# Shaping a Minibinder for an Iron-Molybdenum Cofactor Biosynthesis Domain Protein

The target was a dinitrogenase iron-molybdenum cofactor biosynthesis domain-containing protein from the TACK group of archaea, or possibly one domain of it. Its site ran along a helix of mixed hydrophobic and charged residues, through a glycine-rich loop, and onto a largely polar surface beyond.

Target sequence: MELAGGLDEELERIRERKRREMLQRLKEIGKEIGGGRLSRVVIPISEDRGVDSQLSSHFGRAPFFAVFELSEDGQVLSYRAVPNDSEHFGGVGLPPDRILQLEPDAVITYGMGPRALSRFQNARVAVLRANSSRVRDVLSAYARDELEELTEGCHHARHRP

The starting binder had 63 residues, arranged as two helices joined by a loop.

Starting sequence: NELRRFRRRTRRFGRQIDSVEEEADRAGFTREEMREVMRAIRRARRKLRRYVRRFYRRIARRQ

Backbone model:
Amino acid sequence: MELAGGLDEELERIRERKRREMLQRLKEIGKEIGGGRLSRVVIPISEDRGVDSQLSSHFGRAPFFAVFELSEDGQVLSYRAVPNDSEHFGGVGLPPDRILQLEPDAVITYGMGPRALSRFQNARVAVLRANSSRVRDVLSAYARDELEELTEGCHHARHRP
Amino acid sequence: NELRRFRRRTRRFGRQIDSVEEEADRAGFTREEMREVMRAIRRARRKLRRYVRRFYRRIARRQ
């Protein structure tokens, strides 16, 4: 029943080494792709506490947009919170347009309606699905490229102008 | 010239990722190991798509 475990262990070690090498190679390719440029990430937040902020449950009704400048390694180089001056708060313009004025590379939120998603897609801005309610956690996930990119709008999250 | 250099660079990245996938197909991985490797491949491809988006967005803004 139990066979010579030494050979099986060695074969598993060889596979594990190959897997680690491939994962490392892919990580290095990813770094080279992103190398040499800062990333601007916008995160709709419910309160301004920097990386300790909570994400807003609704991107368009968030009172603030957190704007992070990230190094190629994902380290926070600068931070600012911008008030949401969209129509929901007595200003002018729809929330996607206000966010686009911040010139993001990516927006991190839980979801959005198909019209809003289409606006970001047309502007070639990635929309990434948040995996936590804390900014620190989603920034860590962003740096590790673990966040799902939204490609279809959510019917339950449709936004009305 | 910048566009030609960009296209060569993005094709090179694409070939590098494809090469890892081809090697993974031959590695004899278990289903679980292959799932992990394929997740990393998809992640690298998402980064490449972002790189392409940034380039064309930057060019479009110059017009």
């Amino acid at each position: 029943m139990e066979l010579a475990g030494g050979l099986d262990e060695e074969l598993e070690r060889i596979r594990e080494r190959k897997r680690r090498e491939m994962l490392q190679r892919l990580k290095e390719i990813g770094k080279e792709i992103g190398g040499g440029r800062l990333s601007r990430v916008v995160i709709p937040i419910s309160e301004d506490r920097g990386v300790d902020s909570q994400l807003s449950s609704h991107f368009g009704r968030a009172p603030f947009f957190a704007v992070f400048e990230l190094s190629e390694d994902g380290q926070v180089l600068s931070y600012r919170a911008v008030p949401n001056d969209s129509e929901h708060f007595g200003g002018v313009g729809l929330p996607p347009d206000r966010i686009l004025q911040l010139e993001p590379d990516a927006v991190i939120t839980y979801g959005m309606g198909p019209r809003a998603l289409s606006r970001f897609q047309n502007a070639r801005v990635a929309v990434l699905r948040a995996n936590s309610s804390r900014v620190r956690d989603v920034l860590s996930a962003y740096a590790r490229d673990e966040l799902e990119e939204l490609t279809e709008g959510c019917h339950h999250a449709r936004h009305r102008p | 010239n910048e566009l030609r250099r960009f296209r060569r660079r993005t094709r090179r990245f694409g070939r590098q990722i494809d090469s890892v996938e081809e090697e993974a197909d031959r590695a004899g991985f278990t289903r679980e190991e292959m799932r992990e490797v394929m997740r990393a491949i998809r992640r690298a491809r998402r980064k490449l798509r972002r790189y392409v988006r940034r380039f064309y967005r930057r060019i479009a803004r110059r017009q």

All structures here were modeled, so every effect on binding should be read as a prediction rather than a measurement. Each mutant was built on the running best, initially the starting design, and compared with it.

## The binder's loop and flanking helices

F29L, in the binder's loop, left predicted affinity about the same. Phenylalanine had rested against target K18, R19 and M22, whereas the smaller leucine kept only M22. New contacts elsewhere, including binder V20 with target R25 and binder A40 with target L26, may have offset the loss. The starting design remained the running best.

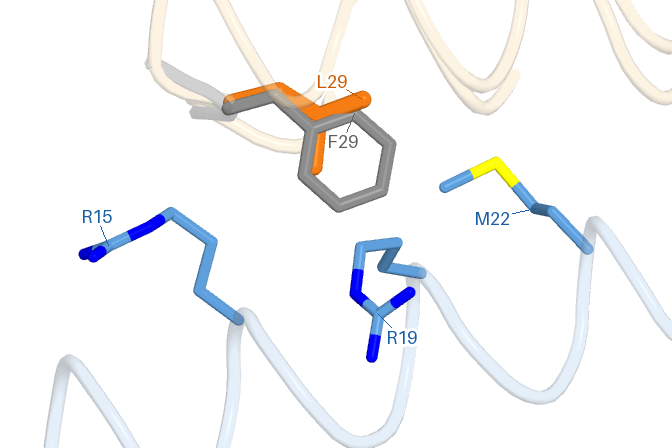
F29L is shown near target R15, R19 and M22, with the old binder laid onto the new pose, the old side chain gray, the new one orange and target residues blue. Only one of the repeated predictions is pictured each time, with dashes for its possible hydrogen bonds; the text counts only contacts that most of the models share.

V20N+R54E, with a replacement in each helix, was predicted to bind about as well as the running best. Asparagine 20 stayed against target M22 and L26 and added a hydrogen bond to target R25. Arginine 54 had formed a salt bridge with target D105 while lying near the like-charged target R37. Glutamate reversed that arrangement, plausibly an even trade. Neither replacement was kept.

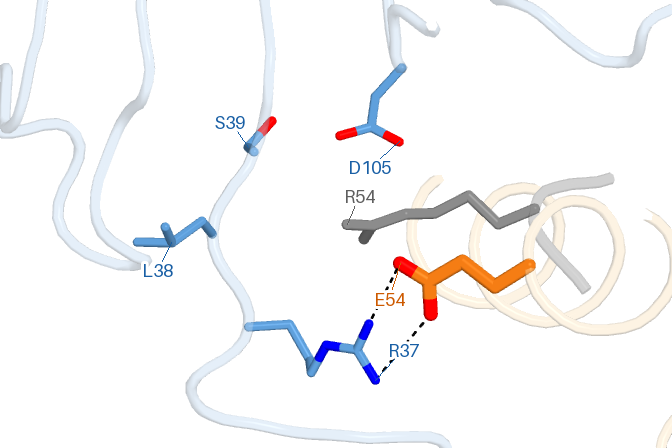
R54E is shown with target R37, L38, S39 and D105.

R58P, late in the second helix, was expected neither to help nor to hurt. Neither side chain made lasting contact with the target. Binder R61 lost its salt bridge to target E103, which binder R57 now touched. Proline usually disrupts helices, but perhaps cost little so near the chain's end. It was not retained.

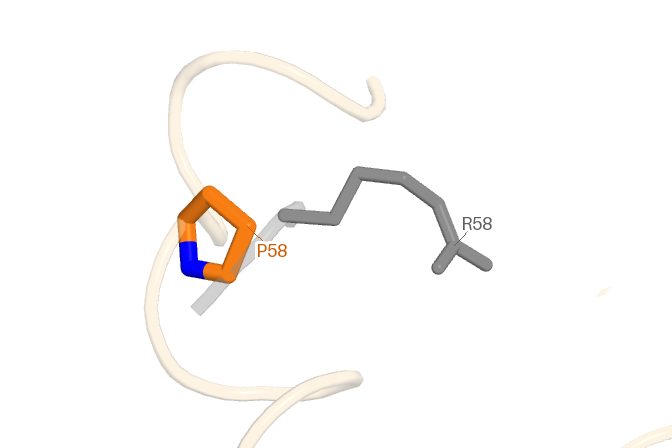
R58P is shown with the old binder laid onto the new pose and no target residue close enough to draw.

## Around the target's polar surface

With R50I, in the second helix, predicted affinity increased. Arginine had only grazed target S39, while isoleucine lay lightly against target S39, D105 and Y142. One turn away, binder R46 gained a hydrogen bond to the backbone of target Y142 and contact with target D145. A compact, uncharged side chain may have let this arginine-rich stretch settle more closely. R50I joined the running best.

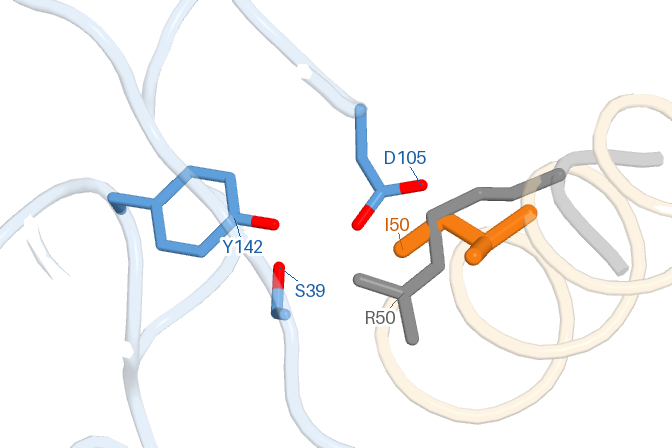
R50I is shown beside target S39, D105 and Y142.

R49Q+R54N, both in the second helix, was expected to reduce affinity. Glutamine 49 leaned on target R124. Asparagine 54 preserved the hydrogen bond to the backbone of target L38 but gave up the salt bridge to target D105. The binder also shifted, and its R46 lost hold of target Y142 and D145. The cost could not be assigned to either replacement alone, and both were dropped.

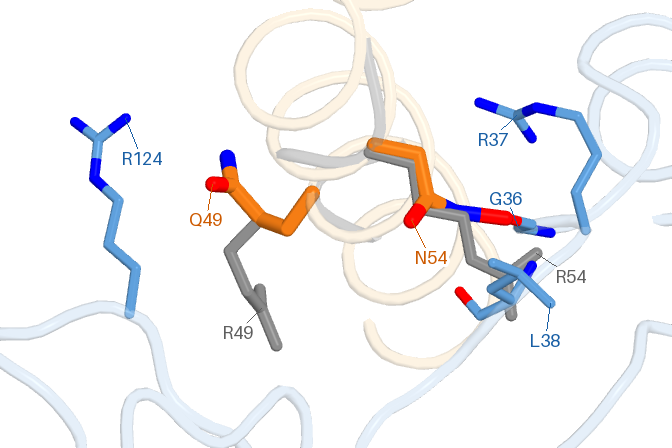
R54N and R49Q are shown near target G36, R37, L38 and R124, with the old binder laid onto the new pose.

The single mutant R49Y was predicted to bind worse. Arginine had brushed the acidic target residues D145 and E149, whereas tyrosine found no consistent partner. Binder R46 also lost contact with target D145, although binder I50 and R53 gained contacts. Removing a positive charge near this acidic patch may explain the result, and arginine stayed.

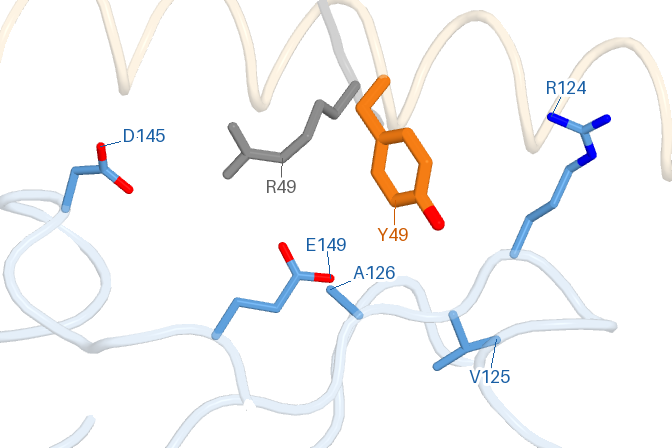
R49Y is shown with target R124, V125, A126, D145 and E149.

T10S, in the first helix, made little difference to predicted affinity. Neither threonine nor serine engaged the target steadily, so removing a methyl group sacrificed no direct interaction. Binder R57 picked up a contact with target A123, but the running best was unchanged.

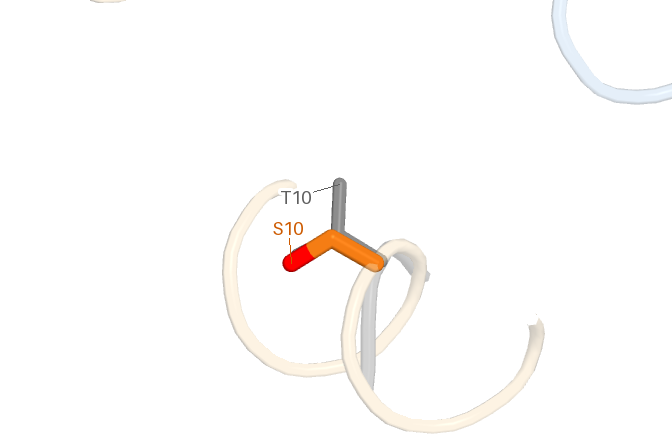
T10S is shown with no target residue near enough to draw.

Predicted affinity was lower for R54M. Methionine still lay against target R37 and relieved the repulsion there, but it lost the salt bridge to target D105 and the hydrogen bond to the backbone of target L38. Binder R46 also lost its bond to the backbone of target Y142. Taken with the earlier mutants, this suggested that position 54 favored a charge able to pair with one of its target neighbors. Arginine was retained.

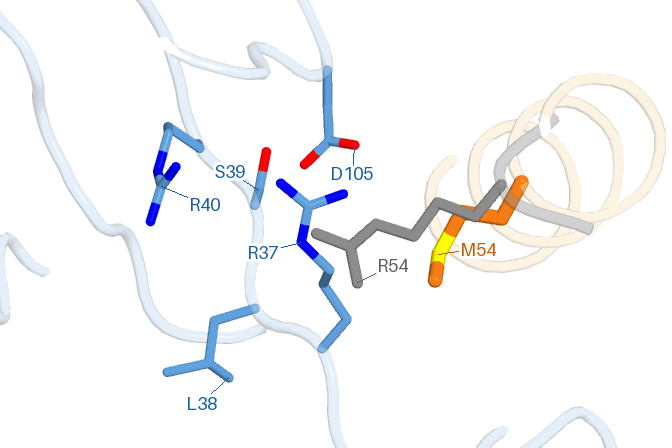
R54M is shown among target R37, L38, S39, R40 and D105.

R53Y, one position earlier, was expected to hurt. Tyrosine maintained the contact with target R124 but lost the salt bridge to target E149. The bulky ring apparently offered nothing in exchange, and the replacement was discarded.

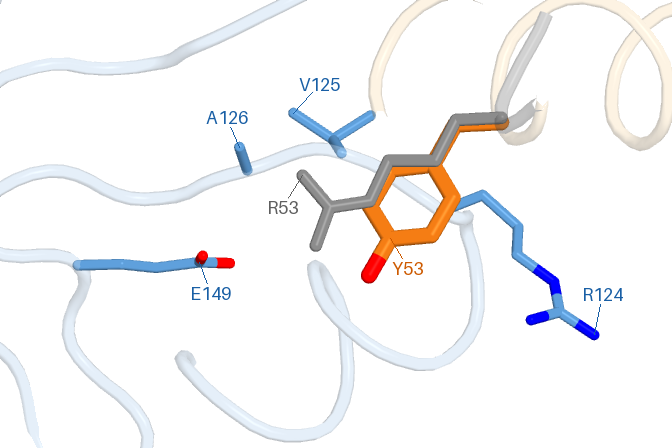
R53Y is shown beside target R124, V125, A126 and E149.

## Along the target's helix

F29L, now on the design carrying R50I, left predicted affinity essentially unchanged. Phenylalanine had spanned target R15, K18, R19 and M22, while leucine reached only M22. Binder V20 and V37 gained contacts with target R25 and L23, respectively, which may have compensated. Phenylalanine stayed.

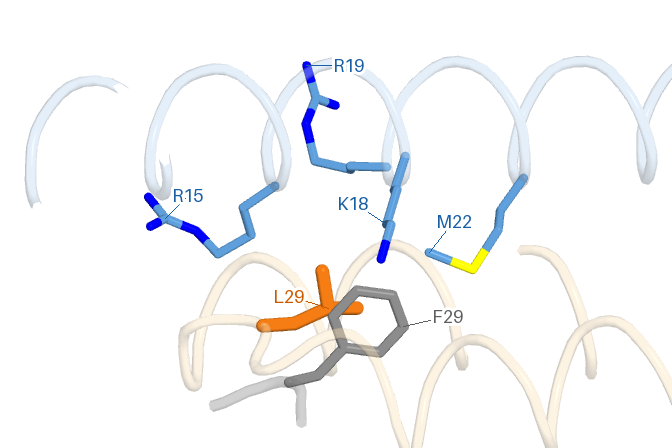
F29L is shown with target R15, K18, R19 and M22.

A40L, in the second helix, was predicted to bind much like the running best. Alanine had only skimmed target L23 and L26, and leucine made firmer contact with L23. Although hydrophobic side chains generally suit one another, the extra contact brought no evident benefit, and leucine was not kept.

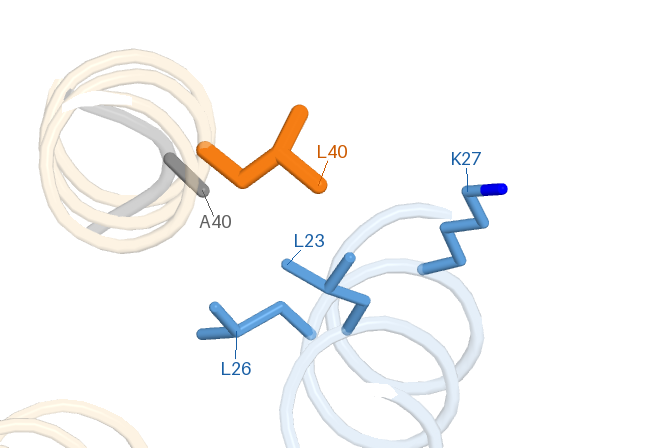
A40L is shown near target L23, L26 and K27.

## Charged patches at both ends of the site

For T30W+R49K, predicted affinity held about level. In the binder's loop, tryptophan lay against target R15, which threonine had scarcely reached. Lysine 49 preserved the positive charge and formed a salt bridge with target E149, consistent with a preference for a basic residue there. Neither replacement was carried forward.

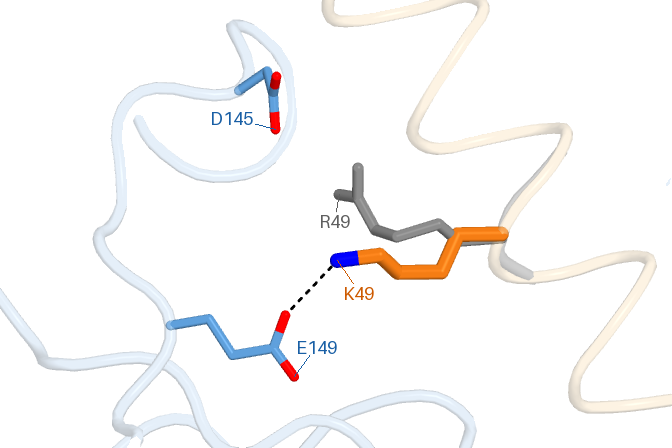
R49K is shown with target D145 and E149.

R53N was expected to enhance affinity. Asparagine remained against target R124 and added a hydrogen bond to it, while binder R57 gained contact with target A123. Like tyrosine, asparagine gave up the salt bridge to target E149, so that bridge was evidently dispensable. A small, neutral hydrogen-bond acceptor probably suited target R124 better than another arginine or a large ring. R53N entered the running best.

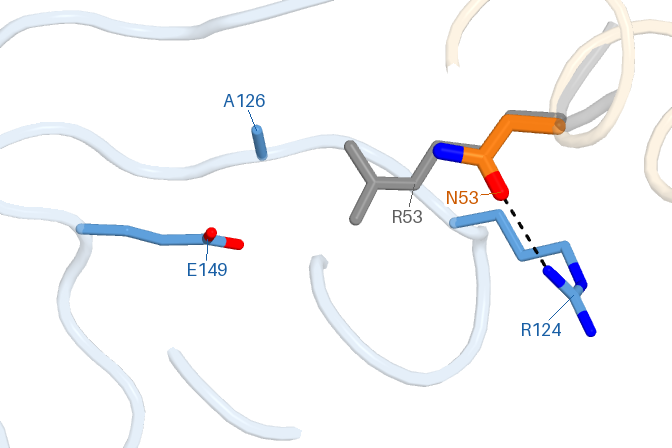
R53N is shown beside target R124, A126 and E149.

Predicted affinity was higher with E33Q+Y51R, both in the second helix. Glutamate 33 had paired with target R15 but sat near the like-charged target E16. Glutamine exchanged that salt bridge for hydrogen bonds to target E12 and E16. Arginine 51 touched target I33, as tyrosine had.

Elsewhere, binder K47 moved its backbone hydrogen bond from target G34 to G35, binder A40 met target L26, and binder R49 lost a salt bridge to target E149. Relief of repulsion at binder position 33 was a plausible contributor, but neither replacement was tested alone. Both were carried forward.

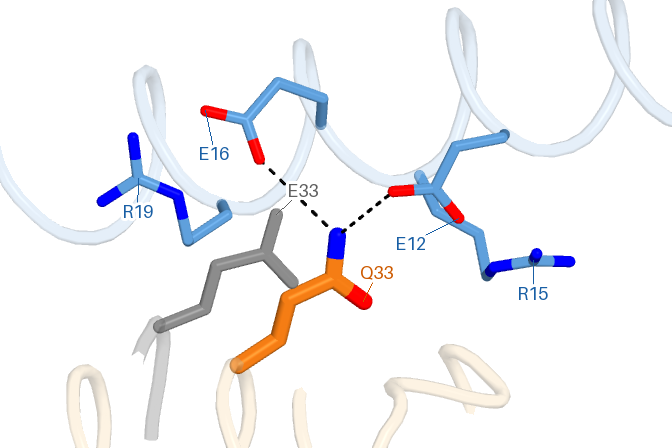
E33Q is shown among target E12, R15, E16 and R19.

E23L+R57W was predicted to bind far worse. In the first helix, leucine 23 lost the salt bridge to target R25 and only brushed target M22. Arginine 57 had paired with target D105 and hydrogen-bonded to the backbones of target P104 and R124, whereas tryptophan merely rested on target E103. Either loss of polar interactions could have driven the large decline, and both replacements were dropped.

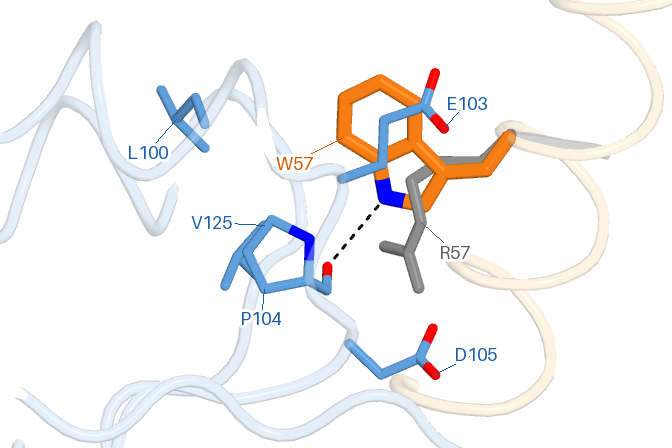
R57W is shown near target L100, E103, P104, D105 and V125, with the old binder laid onto the new pose.

## The hydrophobic face of the target's helix

With F13Y, in the first helix, predicted affinity decreased sharply. Both rings lay against target E32 and I33, so the direct contacts did not explain the drop. However, binder K47 lost its hydrogen bonds to the backbones of target G30 and G35, along with its contact with target G34. The added hydroxyl may have disturbed the fit around that glycine-rich stretch. Phenylalanine was retained.

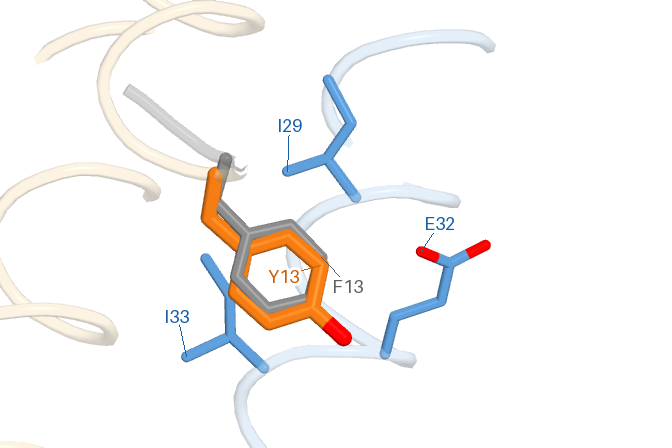
F13Y is shown with target I29, E32 and I33.

A40L, now on a design that also carried R53N and E33Q+Y51R, was expected to reduce affinity. Alanine already touched target L26, and leucine extended to target L23 and K27 as well. Yet binder I17 lost target I29, and binder K47 lost interactions with target G30 and G34. Bulk that had been tolerated earlier may have crowded an interface that now fit more closely, and alanine stayed.

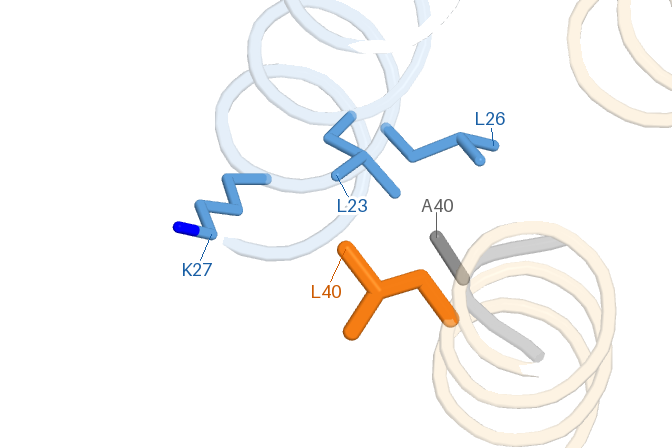
A40L is shown alongside target L23, L26 and K27.

A27L, near the end of the first helix, was expected to hurt greatly. Alanine had lightly touched target R15, K18 and M22, and leucine pressed more firmly against K18 and M22. Farther along the interface, binder R46 lost target Y142 and binder K47 lost target G34. The larger side chain may have nudged the binder away from those partners, and it was not kept.

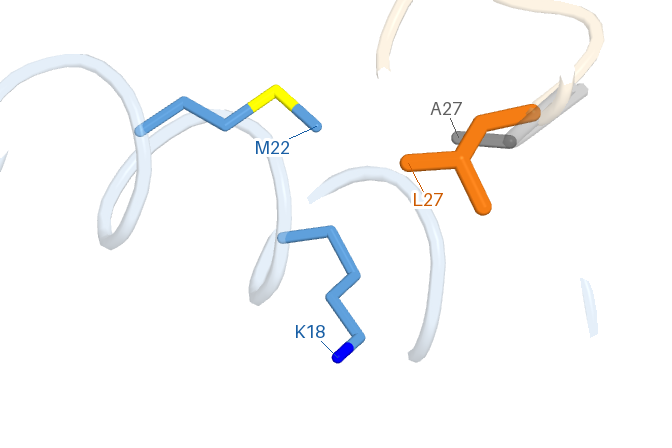
A27L is shown beside target K18 and M22.

## The whole interface

The overall best design carried E33Q+R50I+Y51R+R53N, and its predicted affinity was far higher than that of the starting design. Its interface was modeled with confidence.

Final sequence: NELRRFRRRTRRFGRQIDSVEEEADRAGFTREQMREVMRAIRRARRKLRIRVNRFYRRIARRQ

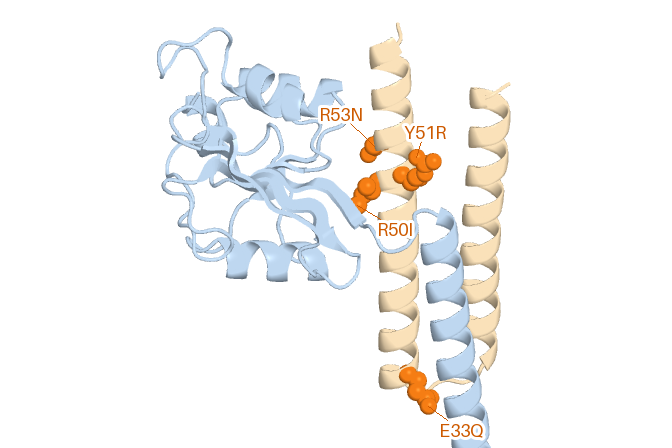
The final complex is shown with the target pale blue, the binder pale orange and the side chains that differ from the start as orange spheres.

Along the target's helix, the predictions favored a closely fitted hydrophobic face. Binder F13, I17, V20, A24, F29, A40, I41 and L48 covered target M22, L26, I29 and I33. Beside them, acidic binder E23 and E36 paired with target R25 and R19. Neutral Q33 and basic R51 on the binder were favored together, though their separate contributions remained unknown.

Across the target's loops and polar surface, the predictions favored basic side chains that combined salt bridges with backbone hydrogen bonds. Binder R46 paired with target D145, binder K47 with target E72, and binder R54 and R57 with target D105. A positive charge also appeared useful at binder position 49. Arginine was not preferred everywhere, however: position 50 favored a compact hydrophobic isoleucine, and position 53 a small amide facing target R124.

The predictions argued against tyrosine at binder positions 13, 49 and 53, uncharged side chains at 54, and removing the charges at 23 and 57 together. They also favored keeping alanine at 27 and 40, where leucine could gain local contact while interactions elsewhere were lost.